Engineer: The target is the surfactin synthase thioesterase subunit from Bacillales: MREIKLFCLPYAGGSATAIYGRWKKYLHPQIECFPIELAGRGHRFAEPLYTTWKHAVEELFDLVKPHLDGSPVAFFGYSMGSILAFELAHKMKDWNEQDPVHLFLAARAAPNRQRNRPNIHHLPDRAFLDEVMKMGGTPEEILKHQELLHLFLPVLRADFKMTETYECPAKKVELHCDLSALGGVEDRISREDLLAWSSYTKGNTSVHLFDGSHFFIHEHTEGMIHLIHQKLLHPSLV

The starting binder is a nanobody, numbered sequentially along its chain: EVQLVESGGGLVQAGGSLRLSCVASGIILEDSWIAWYRQPPGNERDWVATIVAEVIKYADSVKGRFTVSRDNAKNTLYLQMNSLEPEDTATYYCWDLDFNIWGQGTLVTVSS

Computed backbone of the complex, before any changes:
Amino acid sequence: MREIKLFCLPYAGGSATAIYGRWKKYLHPQIECFPIELAGRGHRFAEPLYTTWKHAVEELFDLVKPHLDGSPVAFFGYSMGSILAFELAHKMKDWNEQDPVHLFLAARAAPNRQRNRPNIHHLPDRAFLDEVMKMGGTPEEILKHQELLHLFLPVLRADFKMTETYECPAKKVELHCDLSALGGVEDRISREDLLAWSSYTKGNTSVHLFDGSHFFIHEHTEGMIHLIHQKLLHPSLV
Amino acid sequence: EVQLVESGGGLVQAGGSLRLSCVASGIILEDSWIAWYRQPPGNERDWVATIVAEVIKYADSVKGRFTVSRDNAKNTLYLQMNSLEPEDTATYYCWDLDFNIWGQGTLVTVSS
């Protein structure tokens, strides 16, 4: 029986193992879930933060590479994780000429879409946190205490810096996989912004909207697992 | 479903000790940013201690008296509270950052 390897990348400030660890029990046994943990969070909390998205992709590919044995590979990325998943898919293709079988890119406009928000990663701590709070992902409990802010804020700021300074480099090769772009109905990312991912693969792009804003992942786990099954598993099994 | 359940609270004399437990289900504590908070009667919740990976931080008011530990095999977080003072009287909660979820709390009362 052939296993599909699904590499999962987190949103800014998030821990992949915390977010995706429980997906393992809901995913079909043919799908092996690999949460890719970034330095500075989860069990890697004490490690140095990435300075650029390029350094992050280089290091994260070292985590992916040992699992590349010719088995089918898919990537799932959420927000910041969508950029990382896309870049890792290209890194894999550059390294061993393997296309992923599918890309799941959630809560992120395609790179050729103009951003409608100013960069915030340089703002003073309070102003930065105020902007992040508007997105709805950061609990107020950490804002009350300087000790917690000192622990959390550098990680969050580094992740926003990577996302905000990302410029999609020219690609030597084209991806041929199908791509699912996921979004929240109430998020600022339009259907057109999501569909623009079609410019980044020769395969088909589909757009999937879920009720909610930017952080719909927590309330729609079952629906996203269902979509993953629909795209990765043989249709006759359904 | 993600759930946190605290236990071990009770009445204790000033100078005494208690150990609180927080049992987690649906998440792996070893991989989590998890914390102890406390809510004194009539006051807001206040931070006590945080553990993430091997990094542990304490509020100034409890440093040297309280110790956090984690048993990964039992998926349980502990708060060892020594040299308790009446000001430590509160309902104690554990909290997970990634899911923003609280336990139901356990009451600690320190009598003089």

Analyst: All structures and effects on binding here are computed, not measured.

Engineer: Does W to R at binder position 95, in CDR3, weaken or strengthen the association?

Analyst: It is predicted to weaken it greatly. W95 lies against target P139, E141 and I142, whereas the mutant finds no reliable binding position. A flexible, charged side chain probably cannot replace that broad ring.

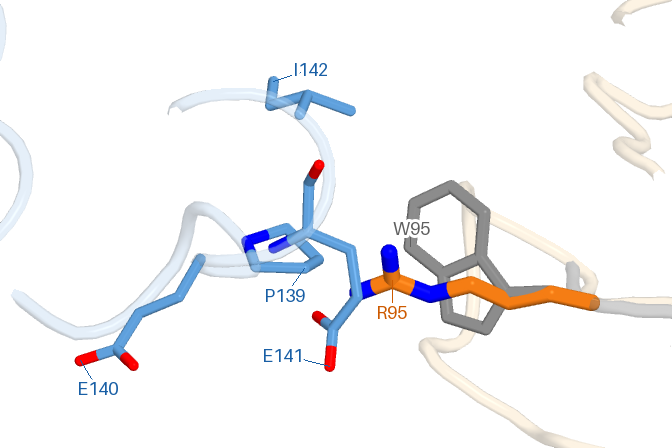
W to R at 95, overlaid on the earlier pose near target P139, E141 and I142, with the old side chain gray, the new orange and the target blue. Only one of the repeated predictions is pictured each time, with dashes for its possible hydrogen bonds; the text goes by what most predictions agree on, which may be fewer bonds.

Engineer: Is D to S at position 31, with F to Y at 99, likely to gain or lose affinity?

Analyst: Likely neither. In CDR1, residue 31 trades target T17 for H43. In CDR3, Y99 keeps the contacts with target A18 and R22, apparently accommodating the added hydroxyl.

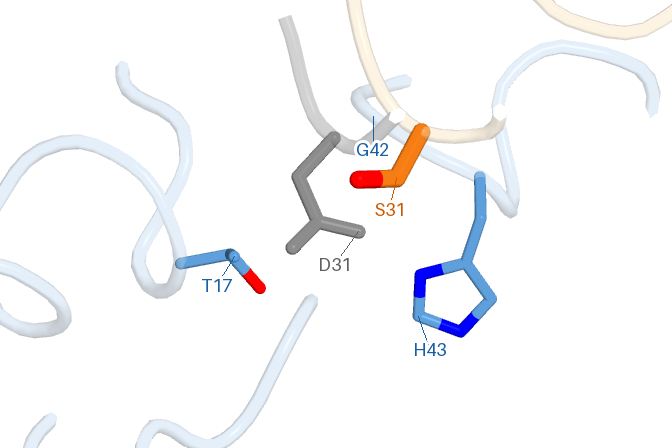
D to S at 31, beside target T17, G42 and H43.

Engineer: Do W to L at position 33 and W to Y at 95 improve complementarity?

Analyst: No, predicted binding worsens. Residue 33, in CDR1, loses target F45, L151 and F152, while Y95 retains only P139. Binder Y37 also loses its hydrogen bond to the target's E141 backbone. Smaller side chains probably cover these surfaces poorly, though neither substitution can be blamed individually.

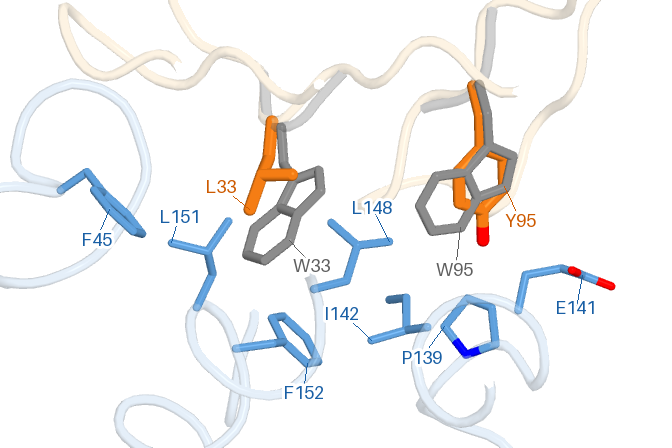
W to L at 33 and W to Y at 95, with target F45, P139, E141, I142, L151 and F152.

Engineer: True or false: D to T at position 31 strengthens binding.

Analyst: False; modelled binding is essentially unchanged. Threonine touches target T17 as aspartate does, suggesting the charge is dispensable here.

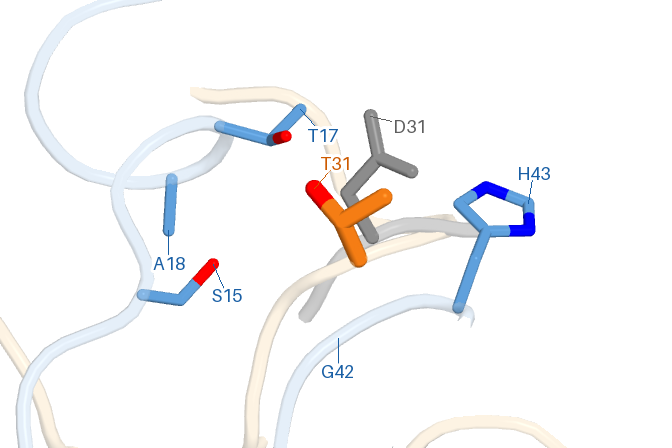
D to T at 31, near target T17 and H43.

Engineer: Is L to F at position 97, with D to Y at 98, a downgrade from the incumbent, still our starting design?

Analyst: No, a predicted upgrade, and it becomes the incumbent. Both sit in CDR3. F97 keeps leucine's target partners, P139, I142 and F152, while Y98 extends beyond A18 to G14 and S15. Binder E30 now touches target H43, and binder D31 hydrogen-bonds to it. The rings plausibly fill the interface better, but they share the credit.

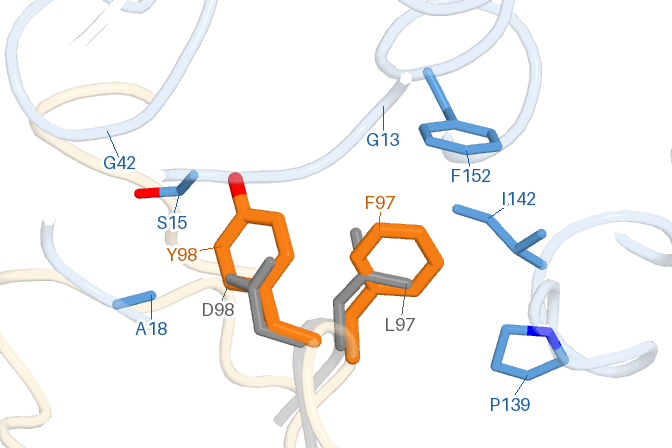
L to F at 97 and D to Y at 98, among target S15, A18, P139, I142 and F152.

Engineer: What do W to F at position 33 and I to T at 34 do to affinity?

Analyst: They leave predicted affinity about level. F33 keeps target L151 but loses I142 and F152, and neither residue at 34 makes lasting target contact. The contacts don't explain why those losses cost so little.

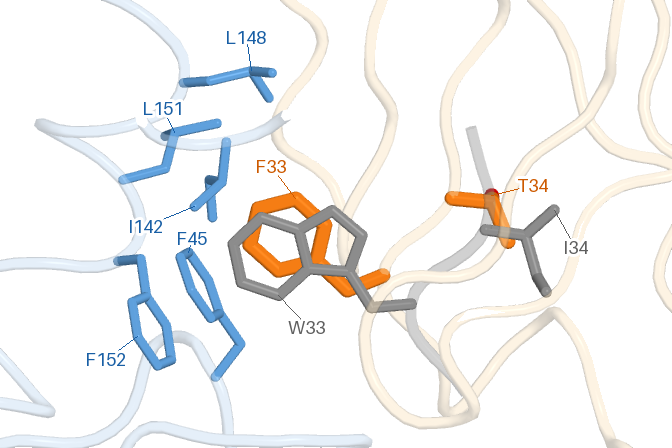
W to F at 33 and I to T at 34, near target I142, L151 and F152.

Engineer: Does N to W at position 100, in CDR3, weaken or strengthen the association?

Analyst: Neither, in the prediction. Residue 100 leaves target P139 for G136, G137, F215 and H218, and hydrogen-bonds to T138. Meanwhile, binder E30 and D31 lose target H43, so gains and losses may cancel.

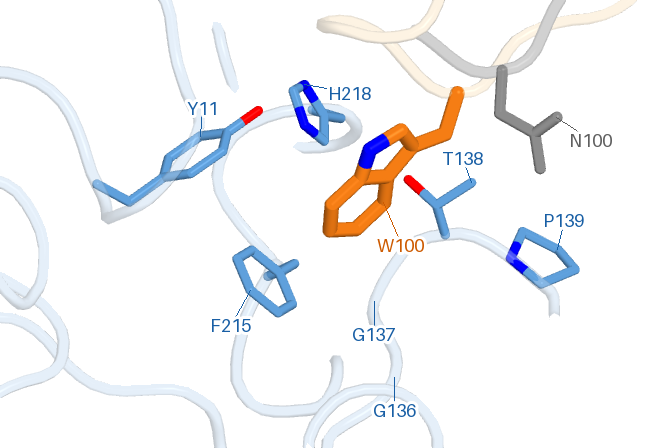
N to W at 100, with target G136, G137, T138, P139, F215 and H218.

Engineer: Is K to W at position 57, in CDR2, likely to gain or lose affinity?

Analyst: Affinity probably holds. Tryptophan keeps target L151 and adds F45, but binder V55 loses F45. That looks like one contact replacing another.

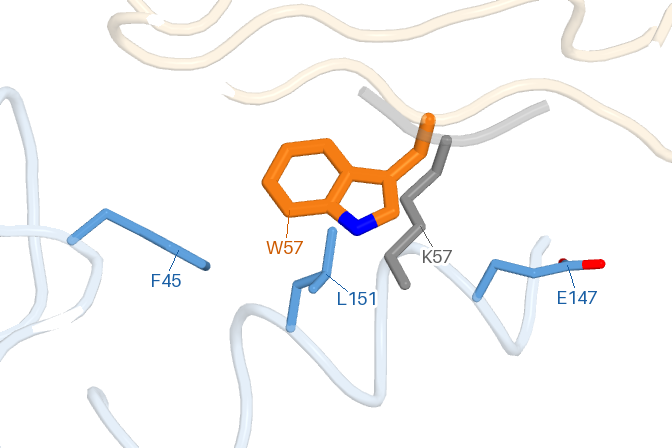
K to W at 57, beside target F45 and L151.

Engineer: Does Y to S at position 98 improve complementarity?

Analyst: No, computed binding worsens. Tyrosine rests against target G14, S15 and A18, whereas serine only grazes Y11, A18 and H218. A hydroxyl without the ring seems too short to fill this space.

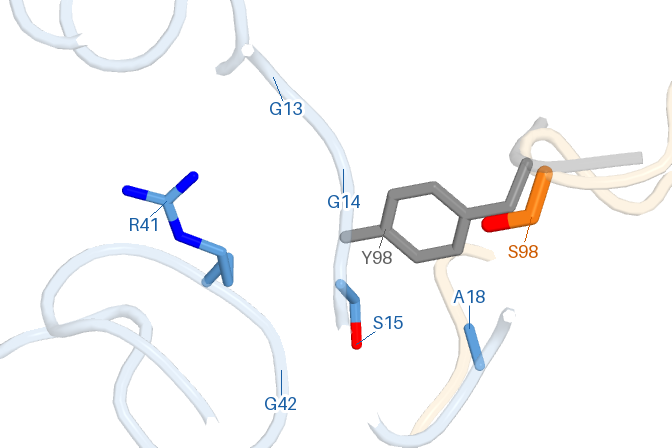
Y to S at 98, near target G14, S15 and A18.

Engineer: True or false: F to Y at position 97 strengthens binding.

Analyst: False; binding is predicted to weaken. Tyrosine keeps target F152 but loses P139 and I142, and binder W95 loses target E141. Since leucine and phenylalanine both span this nonpolar patch, the hydroxyl probably fits badly or is costly to bury.

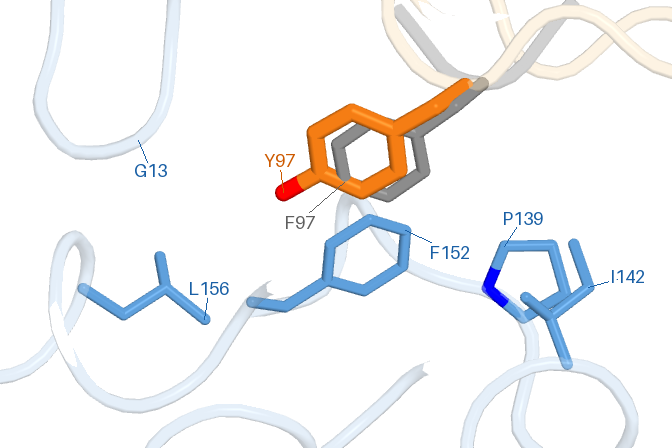
F to Y at 97, among target P139, I142 and F152.

Engineer: Is Y to F at position 98, with F to V at 99, a downgrade from the incumbent?

Analyst: No, a lateral move by prediction. F98 keeps target G14 and S15, exchanging A18 for R41 and F152. V99 holds target A18 but drops R22 and H218. The pairing suggests that 98 can manage without its hydroxyl, and 99 without a ring.

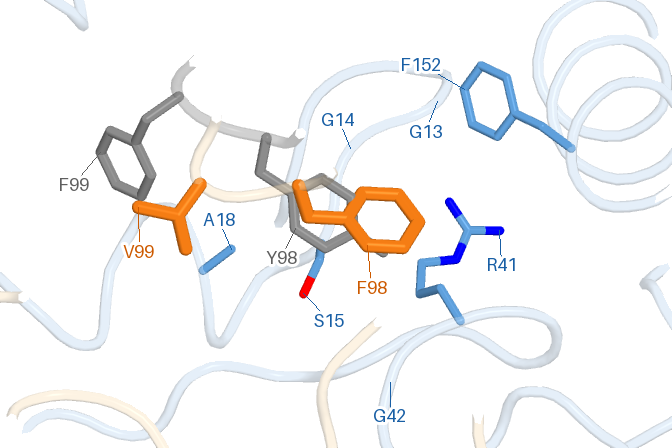
Y to F at 98 and F to V at 99, with target G14, S15, A18, R41 and F152.

Engineer: What does D to L at position 31 do to affinity?

Analyst: It reduces predicted affinity. Leucine still touches target T17 but cannot hydrogen-bond to H43, and binder E30 loses H43 too. Those contacts also vanished without penalty with W100, so they may not be the whole explanation. With serine and threonine tolerated earlier, this position seems to prefer something small and polar.

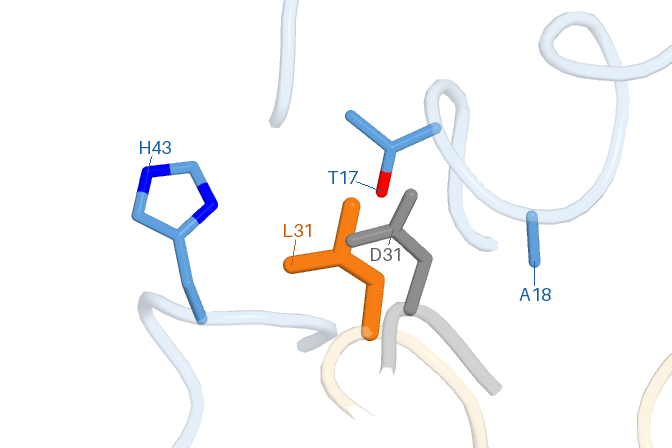
D to L at 31, near target T17 and H43.

Engineer: Does G to Y at position 26, in CDR1, weaken or strengthen the association?

Analyst: Neither, as modelled. Glycine just brushes target R22 and K25, while tyrosine settles against K25. Contact with a flexible lysine at the rim probably contributes little.

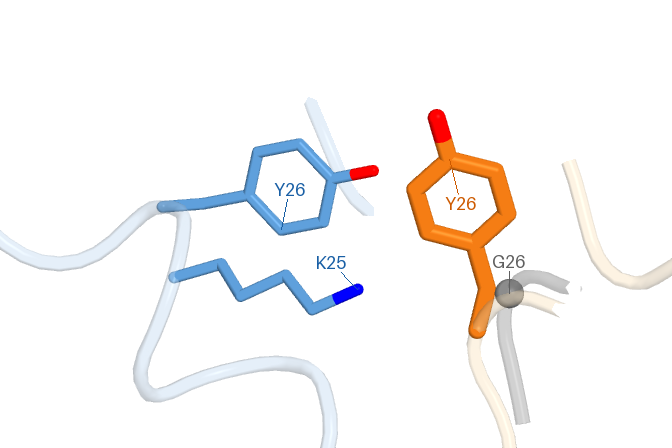
G to Y at binder position 26, beside target K25 and Y26.

Engineer: Is E to S at position 30, in CDR1, likely to gain or lose affinity?

Analyst: Likely to gain, making this mutant the incumbent. Serine all but gives up glutamate's contact with target H43, yet binder Y98 shifts from target G14 to G42 and hydrogen-bonds to its backbone. The benefit may be indirect, with the shorter side chain letting the loops settle differently.

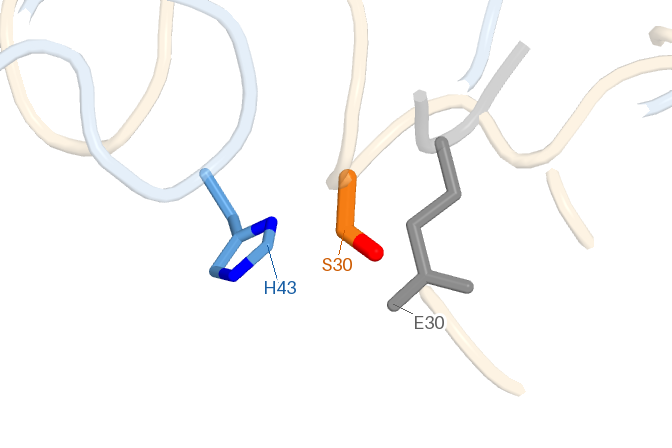
E to S at 30, next to target H43.

Engineer: Does F to L at position 99 improve complementarity?

Analyst: Yes, predicted binding improves, and the substitution is kept. Leucine retains target A18 and releases R22, which binder V2 now touches. Binder D46 also gains a hydrogen bond to target H145. Leucine may allow better seating, though its own contacts don't explain the gain.

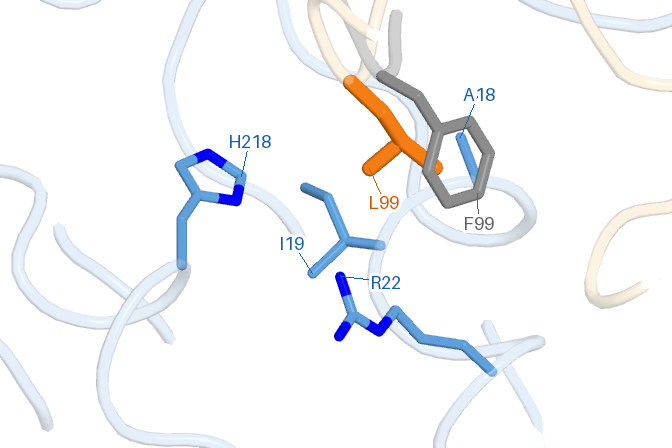
F to L at 99, near target A18, I19, R22 and H218.

Engineer: Which design is best overall?

Analyst: That mutant, predicted to bind far better than the start. It carries E to S at 30, L to F at 97, D to Y at 98 and F to L at 99: EVQLVESGGGLVQAGGSLRLSCVASGIILSDSWIAWYRQPPGNERDWVATIVAEVIKYADSVKGRFTVSRDNAKNTLYLQMNSLEPEDTATYYCWDFYLNIWGQGTLVTVSS

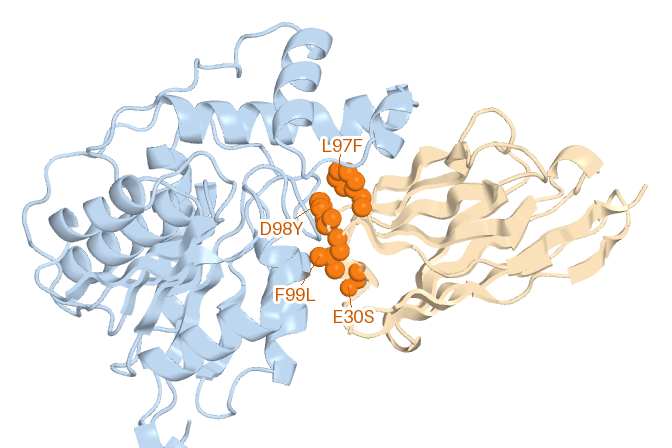
The whole final complex, target pale blue and binder pale orange, with side chains that differ from the start as orange spheres.

Engineer: What does this target want from a binder?

Analyst: The predictions favor large, water-avoiding side chains at the center: binder W95 on target P139 and E141, F97 on P139, I142 and F152, and an aromatic at 33 toward L151. Position 98 favors a ring near target S15, with tyrosine also able to hydrogen-bond to the G42 backbone. Framework residues Y37 and W47, never varied, support the interface at target E141 and L148.

Around that center, the predictions favor leucine at binder position 99, serine at 30 and a small polar residue at 31. They argue against arginine at 95, shrinking 33 and 95 together, a hydroxyl on the ring at 97, serine at 98 and leucine at 31. Added bulk at 26, 57 or 100 makes new contacts without any expected gain in affinity.